# Fitting a minibinder to Rab11

The starting design is a 65-residue minibinder built from strands and loops, and modelling finds no settled place for it on its target, the small GTPase Rab11 from Hexamita inflata. Every structure and every verdict on binding here comes from computation, not from measurement.

The target sequence: MRNKSLQKILLVCAQKSGKTKLVSTYQNLDYTEYIQTIGVDFCVKTLNIKINRKLFTTKLQIWDTAGQERFQVIAQSYFRGASAAIILFNMNDADSFNSCEKYLQQIVKQCNYTPKILLLGNSFSKERQVSTDEAVYFAEQHNLMYTELTELNYENVDDVFTRLATSVLHSQLEAEQAQQNSNKYK

The starting binder: MRVFEKDDELYFEDDKGKIYRLDKVSKNVFRIEKDGKILSFFTLRRKDGKLVLRYGNKVFVIRRR

A model of the two together, with the target as the first chain:
Amino acid sequence: MRNKSLQKILLVCAQKSGKTKLVSTYQNLDYTEYIQTIGVDFCVKTLNIKINRKLFTTKLQIWDTAGQERFQVIAQSYFRGASAAIILFNMNDADSFNSCEKYLQQIVKQCNYTPKILLLGNSFSKERQVSTDEAVYFAEQHNLMYTELTELNYENVDDVFTRLATSVLHSQLEAEQAQQNSNKYK
Amino acid sequence: MRVFEKDDELYFEDDKGKIYRLDKVSKNVFRIEKDGKILSFFTLRRKDGKLVLRYGNKVFVIRRR
């Protein structure tokens, strides 16, 4: 019997942090959709992830605000049911990094359960304004996963989503085991 | 710190000498699990014609044991 997992992944960032390039680089999507009522695109990607010698068919829904961050108001339905979030910033733009705490607070406030959160530094320009040490410190202070993208290509993007999806799947499996153990001891 | 192969399995030894098995997640992604909950990830890459594992900014050549 095939094991299946579904994950809603939010992609949030300041304007010009490279969100469009990130999504367009992640090719081989199953399909994309646009939700007119909230002005959000999402795309679907299927990954095969191995945990505890079991292969899980994991479907990722990657939700993109489609530019609504300009108004700094993101519909509550965007956050509802999120399994994970990526906070993307541009390592060549300190203002994008300084906005990360605002996005983190929005995620924590709007989600019923705090999702797995990845802080993702995009470094595809020549001149850095944000050091790795600064970004790592922020991630550690907030218990975030941290990764940098120094080359924007399919393999690196796929690895980022695979790492995040694996962490989410691992947490889902732990929650299922804990529920089963609780039922045993009733 | 090093990565080594033993009995067709990959292992990571940290700077305190603790050894973790690398579990393959996908084609190029491996993980270790610390204290039953904390995941760390290694990525298989090619560098200068050699196959290596990357962990953050660190690169490990796979050694035989």
């Amino acid at each position: 019997m095939r094991n299946k997992s579904l994950q809603k992944i939010l992609l949030v960032c300041a304007q010009k942090s490279g969100k469009t390039k990130l999504v367009s680089t992640y090719q081989n999507l199953d399909y994309t959709e646009y939700i007119q009522t909230i002005g959000v695109d999402f795309c679907v990607k299927t990954l095969n992830i191995k945990i505890n010698r079991k292969l899980f068919t994991t479907k990722l829904q990657i939700w993109d605000t489609a530019g609504q961050e300009r108004f700094q108001v993101i519909a509550q339905s965007y956050f509802r049911g999120a399994s994970a979030a990526i906070i993307l910033f541009n390592m060549n733009d300190a203002d994008s990094f300084n906005s990360c705490e605002k996005y983190l607070q929005q995620i924590v406030k709007q989600c019923n359960y705090t999702p797995k959160i990845l802080l993702l530094g995009n470094s595809f320009s020549k001149e850095r304004q944000v050091s790795t040490d600064e970004a790592v410190y922020f991630a550690e202070q907030h218990n975030l996963m941290y990764t940098e993208l120094t080359e924007l290509n399919y393999e690196n993007v796929d690895d980022v989503f695979t790492r995040l999806a694996t962490s989410v799947l691992h947490s889902q499996l732990e929650a299922e085991q804990a529920q089963q153990n609780s039922n045993k001891y009733k | 710190m090093r990565v080594f192969e033993k009995d067709d399995e990959l292992y990571f030894e940290d700077d305190k000498g603790k050894i973790y098995r690398l579990d393959k997640v996908s084609k190029n992604v491996f993980r270790i699990e610390k204290d039953g909950k904390i995941l760390s990830f290694f990525t298989l890459r090619r560098k200068d014609g050699k196959l290596v594992l990357r962990y953050g900014n660190k690169v490990f050549v796979i050694r035989r044991r």

Each trial makes one or more substitutions in the baseline, meaning the best design so far, and is judged against it.

## The binder's strands and the loop at position 25

Trial 1. Would the binder be predicted to bind better or worse after K6E, in its first strand?

Result: Worse, apparently. The substitution turns the positive charge of the binder's Lys6 into a negative one. Neither version has a dependable position on the target, so no contact explains the loss, and Lys6 stays.

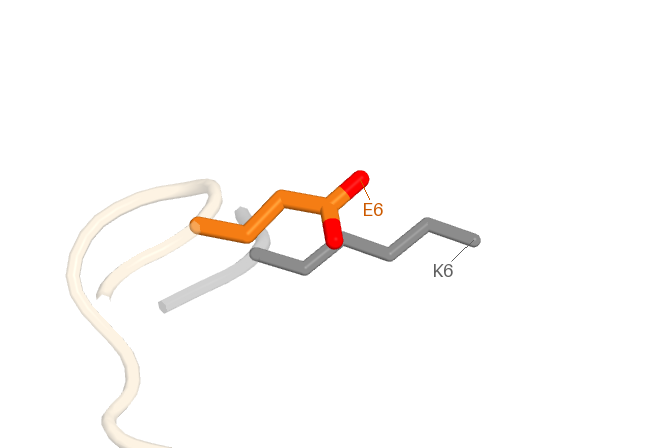
The K6E site, with the old side chain in gray and the new one in orange; target residues are blue in the close-ups, but none is near enough to appear here. Here and below, any dashes link polar atoms that lie close in one sampled model; only those that persist from model to model count as bonds in the text.

Trial 2. If V25A, in a binder loop, were the only difference from the baseline, would predicted binding remain the same?

Result: No, it is expected to decrease. Alanine trims the branched side chain of valine to a methyl group, leaving less nonpolar surface to bury. That may matter, but with neither binder reliably docked the cause remains open. The substitution is dropped.

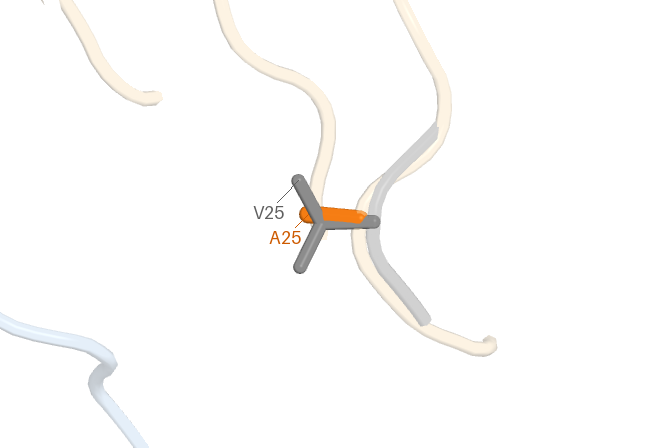
V25A, with the old binder laid onto the new pose and no target residue close enough to draw.

Trial 3. How does a binder with E33I in its fourth strand and R45K in its fifth compare with the baseline?

Result: It probably underperforms the baseline. One substitution replaces an acid with a hydrophobic side chain, while the other keeps a positive charge but gives up arginine's broad hydrogen-bonding group. The placement is still uncertain, and the loss cannot be assigned to either change. Neither is kept.

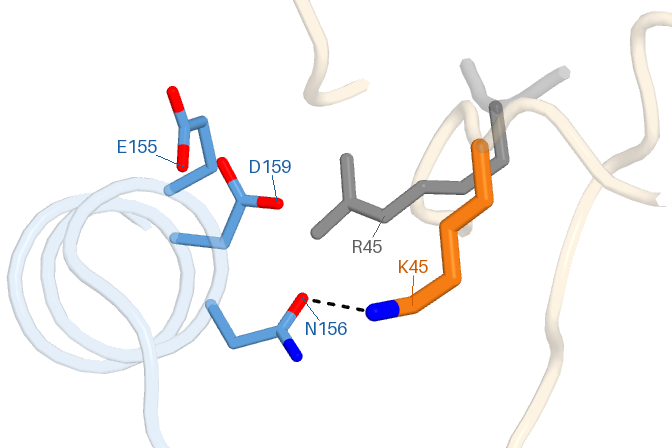
The R45K substitution, shown with target residues Glu155, Asn156 and Asp159.

Trial 4. Should we expect better or worse binding after F41K, in the binder's fifth strand?

Result: Worse, by prediction. The binder's Phe41 offers a flat, nonpolar ring, whereas lysine is flexible and costly to bury because of its charge. Losing the ring is a plausible cause, though there is no trustworthy complex in which to check. Phe41 remains.

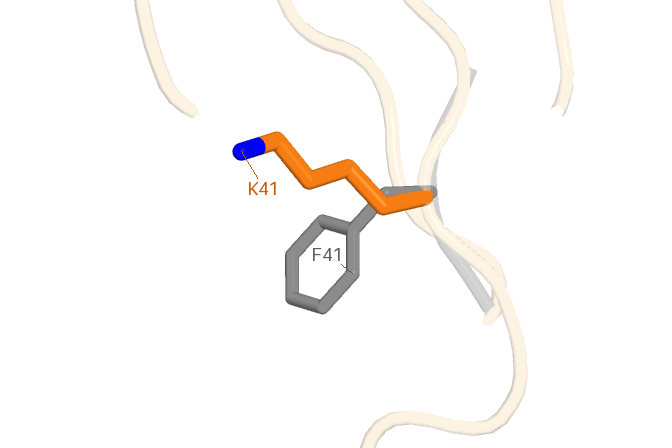
F41K, with the old binder superimposed on the new pose and no target residue within drawing range.

Trial 5. With R45S as the only change, would modelled binding hold steady?

Result: No, it is predicted to fall. Serine removes both the reach and the charge of the binder's Arg45. This time the loss belongs to that position alone, although neither design settles well enough to identify a partner for it. The arginine is retained.

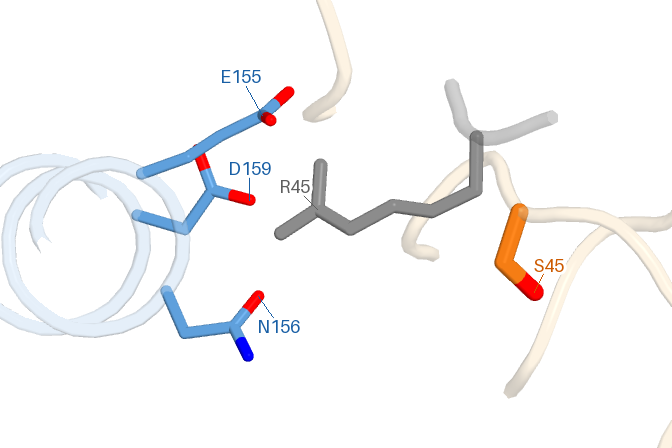
R45S, drawn with Glu155, Asn156 and Asp159 of the target.

Trial 6. How does the loop substitution V25Y affect this binder relative to the baseline?

Result: It is likely to do worse. Tyrosine adds a large ring and a hydroxyl, yet the binder gains no definite seat. In the starting design, both a smaller and a larger residue fare worse than valine, so a simple preference for more or less bulk cannot be the reason. The baseline is unchanged.

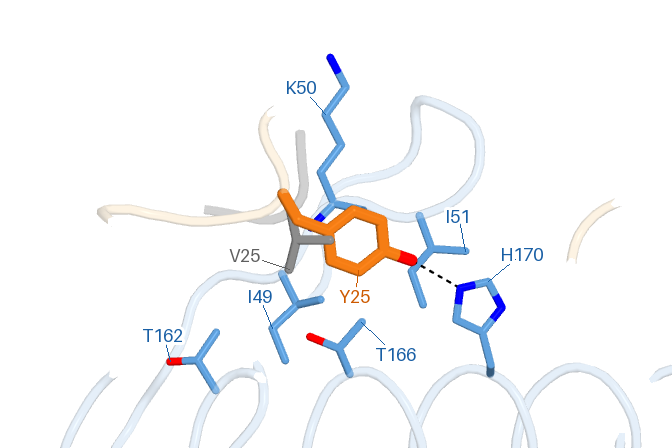
V25Y among target residues Ile49, Lys50, Ile51, Thr162, Thr166 and His170.

Trial 7. Would the charge reversal R45E make predicted binding better or worse?

Result: Worse, it seems. Glutamate is longer than serine and carries a charge, but it is no adequate replacement for the binder's Arg45 either. This suggests that arginine's positive charge, its shape or both are useful, though the docking is too uncertain to show how. Arg45 stays.

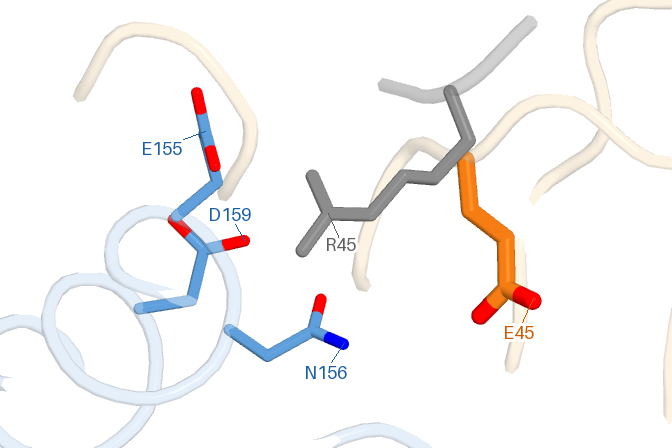
R45E alongside the target's Glu155, Asn156 and Asp159.

Trial 8. If T43V and R45Y, both in the binder's fifth strand, were the only differences, would computed binding stay the same?

Result: No, it is expected to weaken. Valine replaces threonine's hydroxyl with a methyl group, and tyrosine puts an uncharged ring in place of arginine. This face of the strand becomes less polar without finding a reliable fit. The two effects cannot be separated, and both substitutions are discarded.

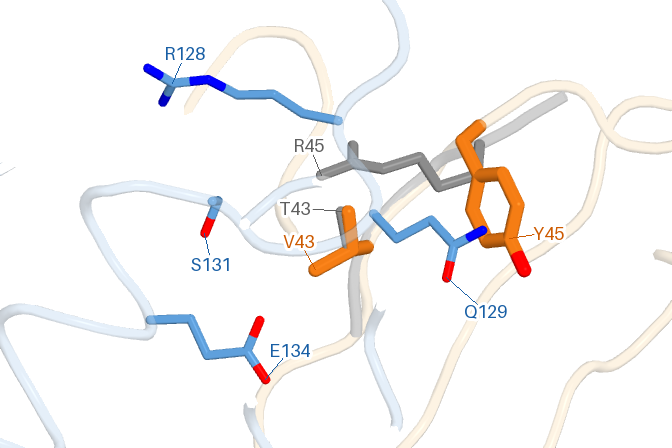
R45Y and T43V with target residues Arg128, Gln129, Ser131 and Glu134, the old binder laid onto the new pose.

Trial 9. How does F41E leave the binder compared with the baseline?

Result: It probably falls short of the baseline. Again the complex is too poorly defined to supply contacts. Since charges of either sign lose to the binder's Phe41, the likelier explanation is the missing nonpolar ring. The starting design remains the baseline.

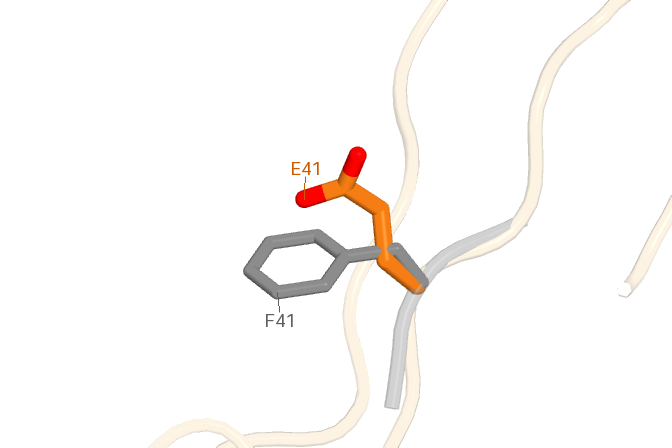
F41E, with the old binder overlaid on the new pose and no target residue near enough to show.

## The fourth strand and the loop before it

Trial 10. Would the binder be expected to bind better or worse after R31F, in its fourth strand?

Result: Far better, according to the prediction. With Arg31 the binder has no clear position; with Phe31 it takes up a definite one, resting the new ring against Thr166 and His170 on a target helix.

Those target residues lie about one helical turn apart, where a threonine methyl group and a histidine ring can offer a shared surface to an aromatic side chain. Phenylalanine probably covers that surface without the cost of stripping water from a charged arginine. Because R31F is the only change, it earns the credit, and it enters the baseline.

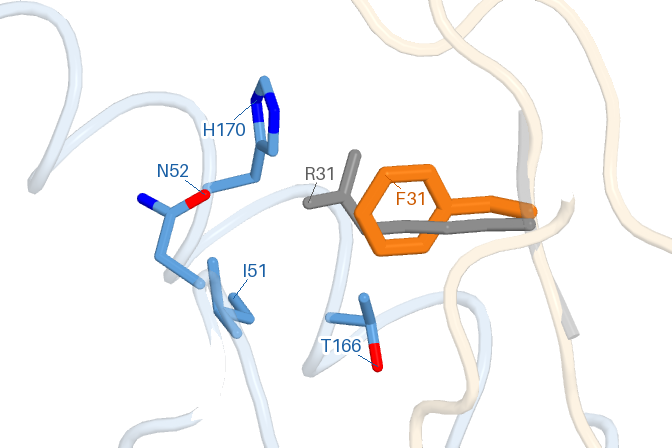
R31F with target residues Ile51, Asn52, Thr166 and His170.

Trial 11. If the binder's loop takes both D23E and V25A, does predicted binding remain the same?

Result: No, it is predicted to increase. The binder's Asp23 has no lasting contact, whereas Glu23, longer by a methylene group, forms a hydrogen bond to the backbone of the target's Asn52. Ala25 gives up valine's contact with the target's Ile49 and Thr166 but keeps the backbone-to-backbone hydrogen bond with the target's Lys50.

Elsewhere, the binder's Val29, Glu33 and Phe41 gain contact with the target's Arg163, His170 and Ser167, respectively. Perhaps the altered loop lets the strands lie more snugly along the helix. V25A alone is unfavorable in the starting design, but that is a different background, so neither substitution can claim this gain. Both are carried forward.

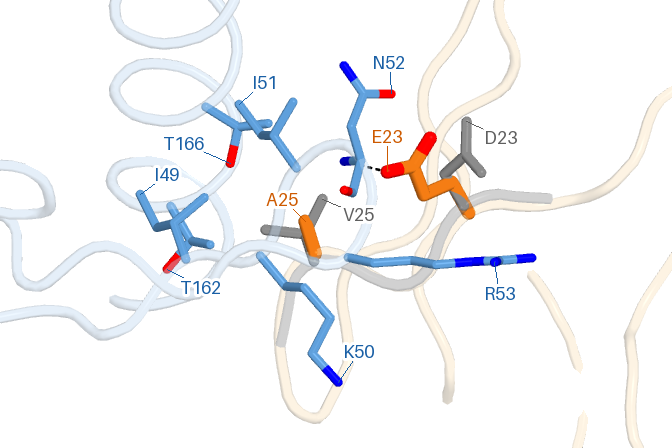
V25A and D23E with the target's Ile49 through Arg53, Thr162 and Thr166.

Trial 12. How does the binder fare against the baseline with A25Q in that loop and K37N in its fifth strand?

Result: It is predicted to underperform by a wide margin. Beforehand, the binder's Ala25 pairs its backbone with that of the target's Lys50, and the binder's Lys37 only grazes the target's His170. Afterward, the whole binder lacks a dependable position. Glutamine might crowd the close backbone pairing, or asparagine might unsettle the strand, but this trial cannot distinguish the two. Neither substitution survives.

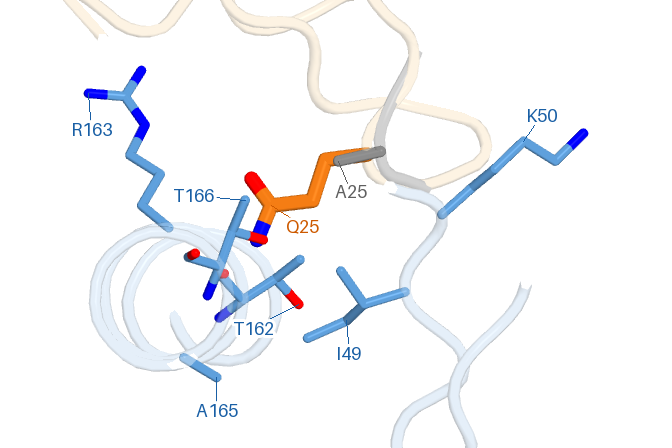
A25Q, with the variant laid onto the earlier design's pose, beside target residues Ile49, Lys50, Thr162, Arg163, Ala165 and Thr166.

## The loop at position 16 and the fifth strand

Trial 13. Would modelled binding be better or worse after K16N, in another binder loop?

Result: Neither, it is expected to be similar. The binder's Lys16 makes no persistent contact with the target, and nor does Asn16. Exchanging one polar residue for another away from the interface plausibly costs little and gains little. The baseline keeps its lysine.

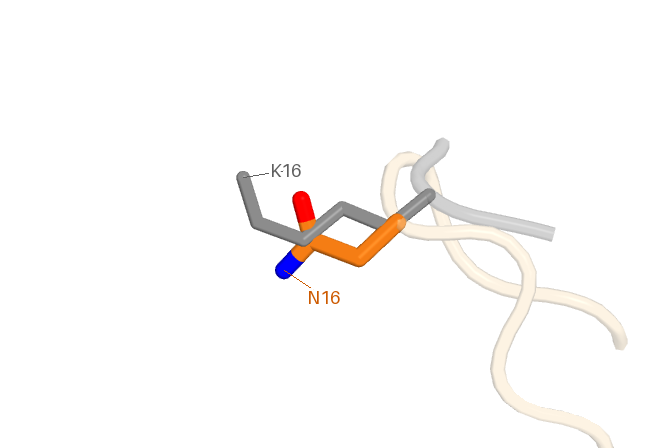
The K16N site, where no target residue lies close enough to be drawn.

Trial 14. If L44K, in the binder's fifth strand, were the sole change, would predicted binding be preserved?

Result: No, it is expected to drop sharply. The binder's Leu44 has no consistent contact with the target, yet with Lys44 the complex is no longer well defined. A lost direct contact therefore cannot explain the result.

Side chains alternate sides along a strand, so Leu44 should point away from the target-facing surface formed by the binder's Thr43 and Arg45. It may support the binder's own hydrophobic core, which a charge would disturb. Leu44 is retained.

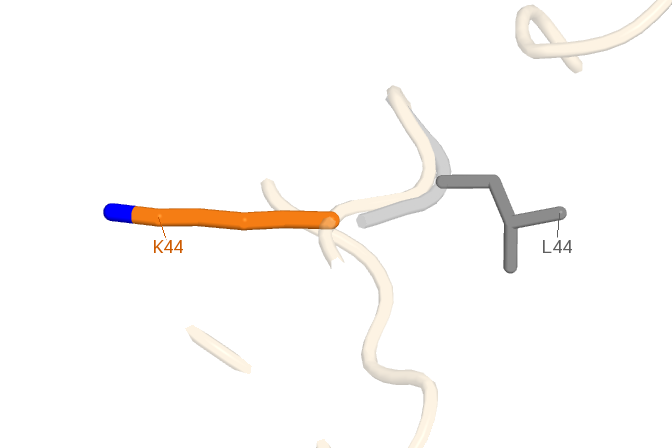
L44K, with the variant placed on the earlier design's pose and no target residue near enough to draw.

Trial 15. How do T43E and R45S together affect the binder compared with the baseline?

Result: The variant probably underperforms. In the baseline, the binder's Thr43 lies against the target's Asp159 and hydrogen-bonds to its Arg163. The binder's Arg45 leans on the target's Glu155, hydrogen-bonds to its Asn156 and forms a salt bridge with its Asp159.

The new Glu43 makes a salt bridge with the target's Arg163, but Ser45 holds on to nothing. The binder's Asn28 gains a hydrogen bond and close contact with the target's Asp159, while the binder's Val29 loses touch with the target's Arg163. The gains apparently fail to cover the losses. That fits the earlier result for R45S alone, though the separate effect of T43E is unknown. Both are dropped.

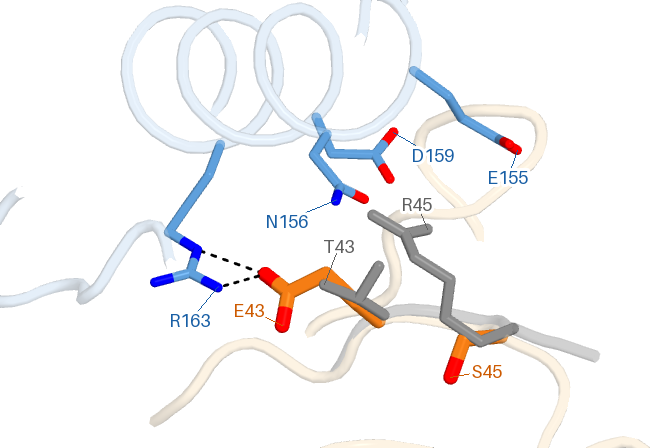
T43E and R45S with target residues Glu155, Asn156, Asp159 and Arg163.

Trial 16. Would the binder be predicted to bind better or worse after F41Y?

Result: Worse, apparently. The binder's Phe41 nestles among the target's Met145, Arg163, Thr166 and Ser167. Tyr41 still presses against Met145, Arg163 and Thr166 and adds hydrogen bonds to the target backbone at Arg163 and Ser167. However, the packing against Ser167 disappears, as does that between the binder's Glu33 and the target's His170.

A buried hydroxyl needs room and must give up its bonds to water, so new hydrogen bonds need not bring a net gain. Together with the lysine and glutamate results, this suggests that the site prefers a wholly nonpolar side chain. Phe41 stays.

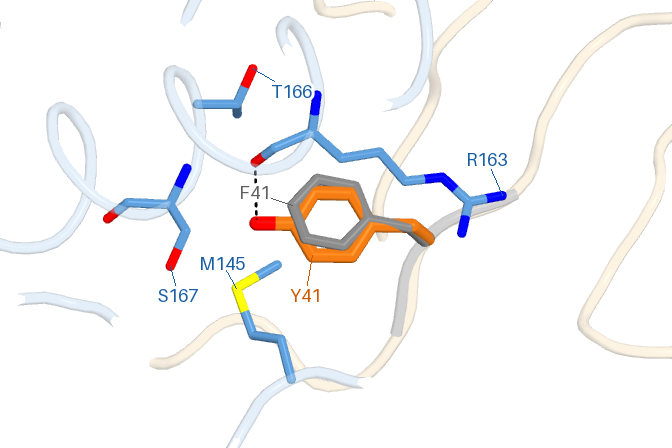
F41Y with the target's Met145, Arg163, Thr166 and Ser167.

## The interface as a whole

The best design is the one from trial 11, carrying D23E, V25A and R31F. It has a well-defined modelled interface and is predicted to bind far better than the start.

Its sequence: MRVFEKDDELYFEDDKGKIYRLEKASKNVFFIEKDGKILSFFTLRRKDGKLVLRYGNKVFVIRRR

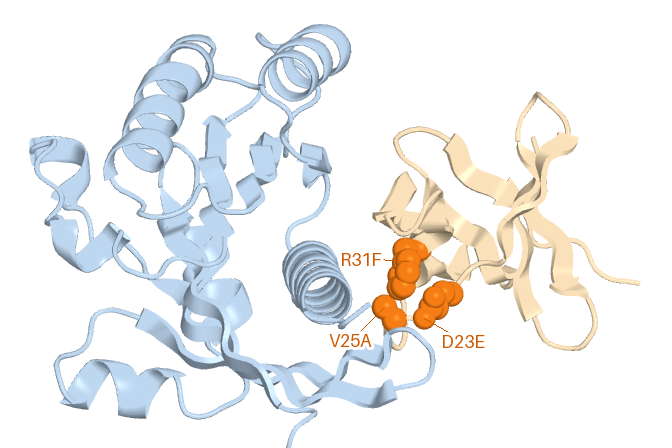
The whole final complex, with the target in pale blue, the binder in pale orange and the side chains changed by D23E, V25A and R31F as orange spheres.

What, then, does this target want? The predictions favor strands laid along the target helix that runs through Glu155 and His170. Toward the His170 end, they favor nonpolar cover: the binder's Phe31 and Ile38 meet the target's Thr166 and His170, and the binder's Phe41 fills the site beside the target's Met145. The binder's Glu33 adds a hydrogen bond to that same histidine, while its Val29 lies against the target's Asp159, Thr162 and Arg163.

Toward the acidic end of the helix, the predictions favor polar partners. The binder's long, positive Arg45 engages the target's Glu155, Asn156 and Asp159, and the binder's Asn28 and Thr43 hydrogen-bond to the target's Glu155 and Arg163, respectively. Beside the helix, the favored binder loop combines Glu23, reaching the backbone of the target's Asn52, with a small Ala25, whose backbone pairs with the target's Lys50.

On the binder, the predictions argue against arginine at position 31, a charge or added hydroxyl at position 41, and a short or acidic residue at position 45. They also favor keeping a hydrophobic leucine at position 44, even though it has no steady partner on the target.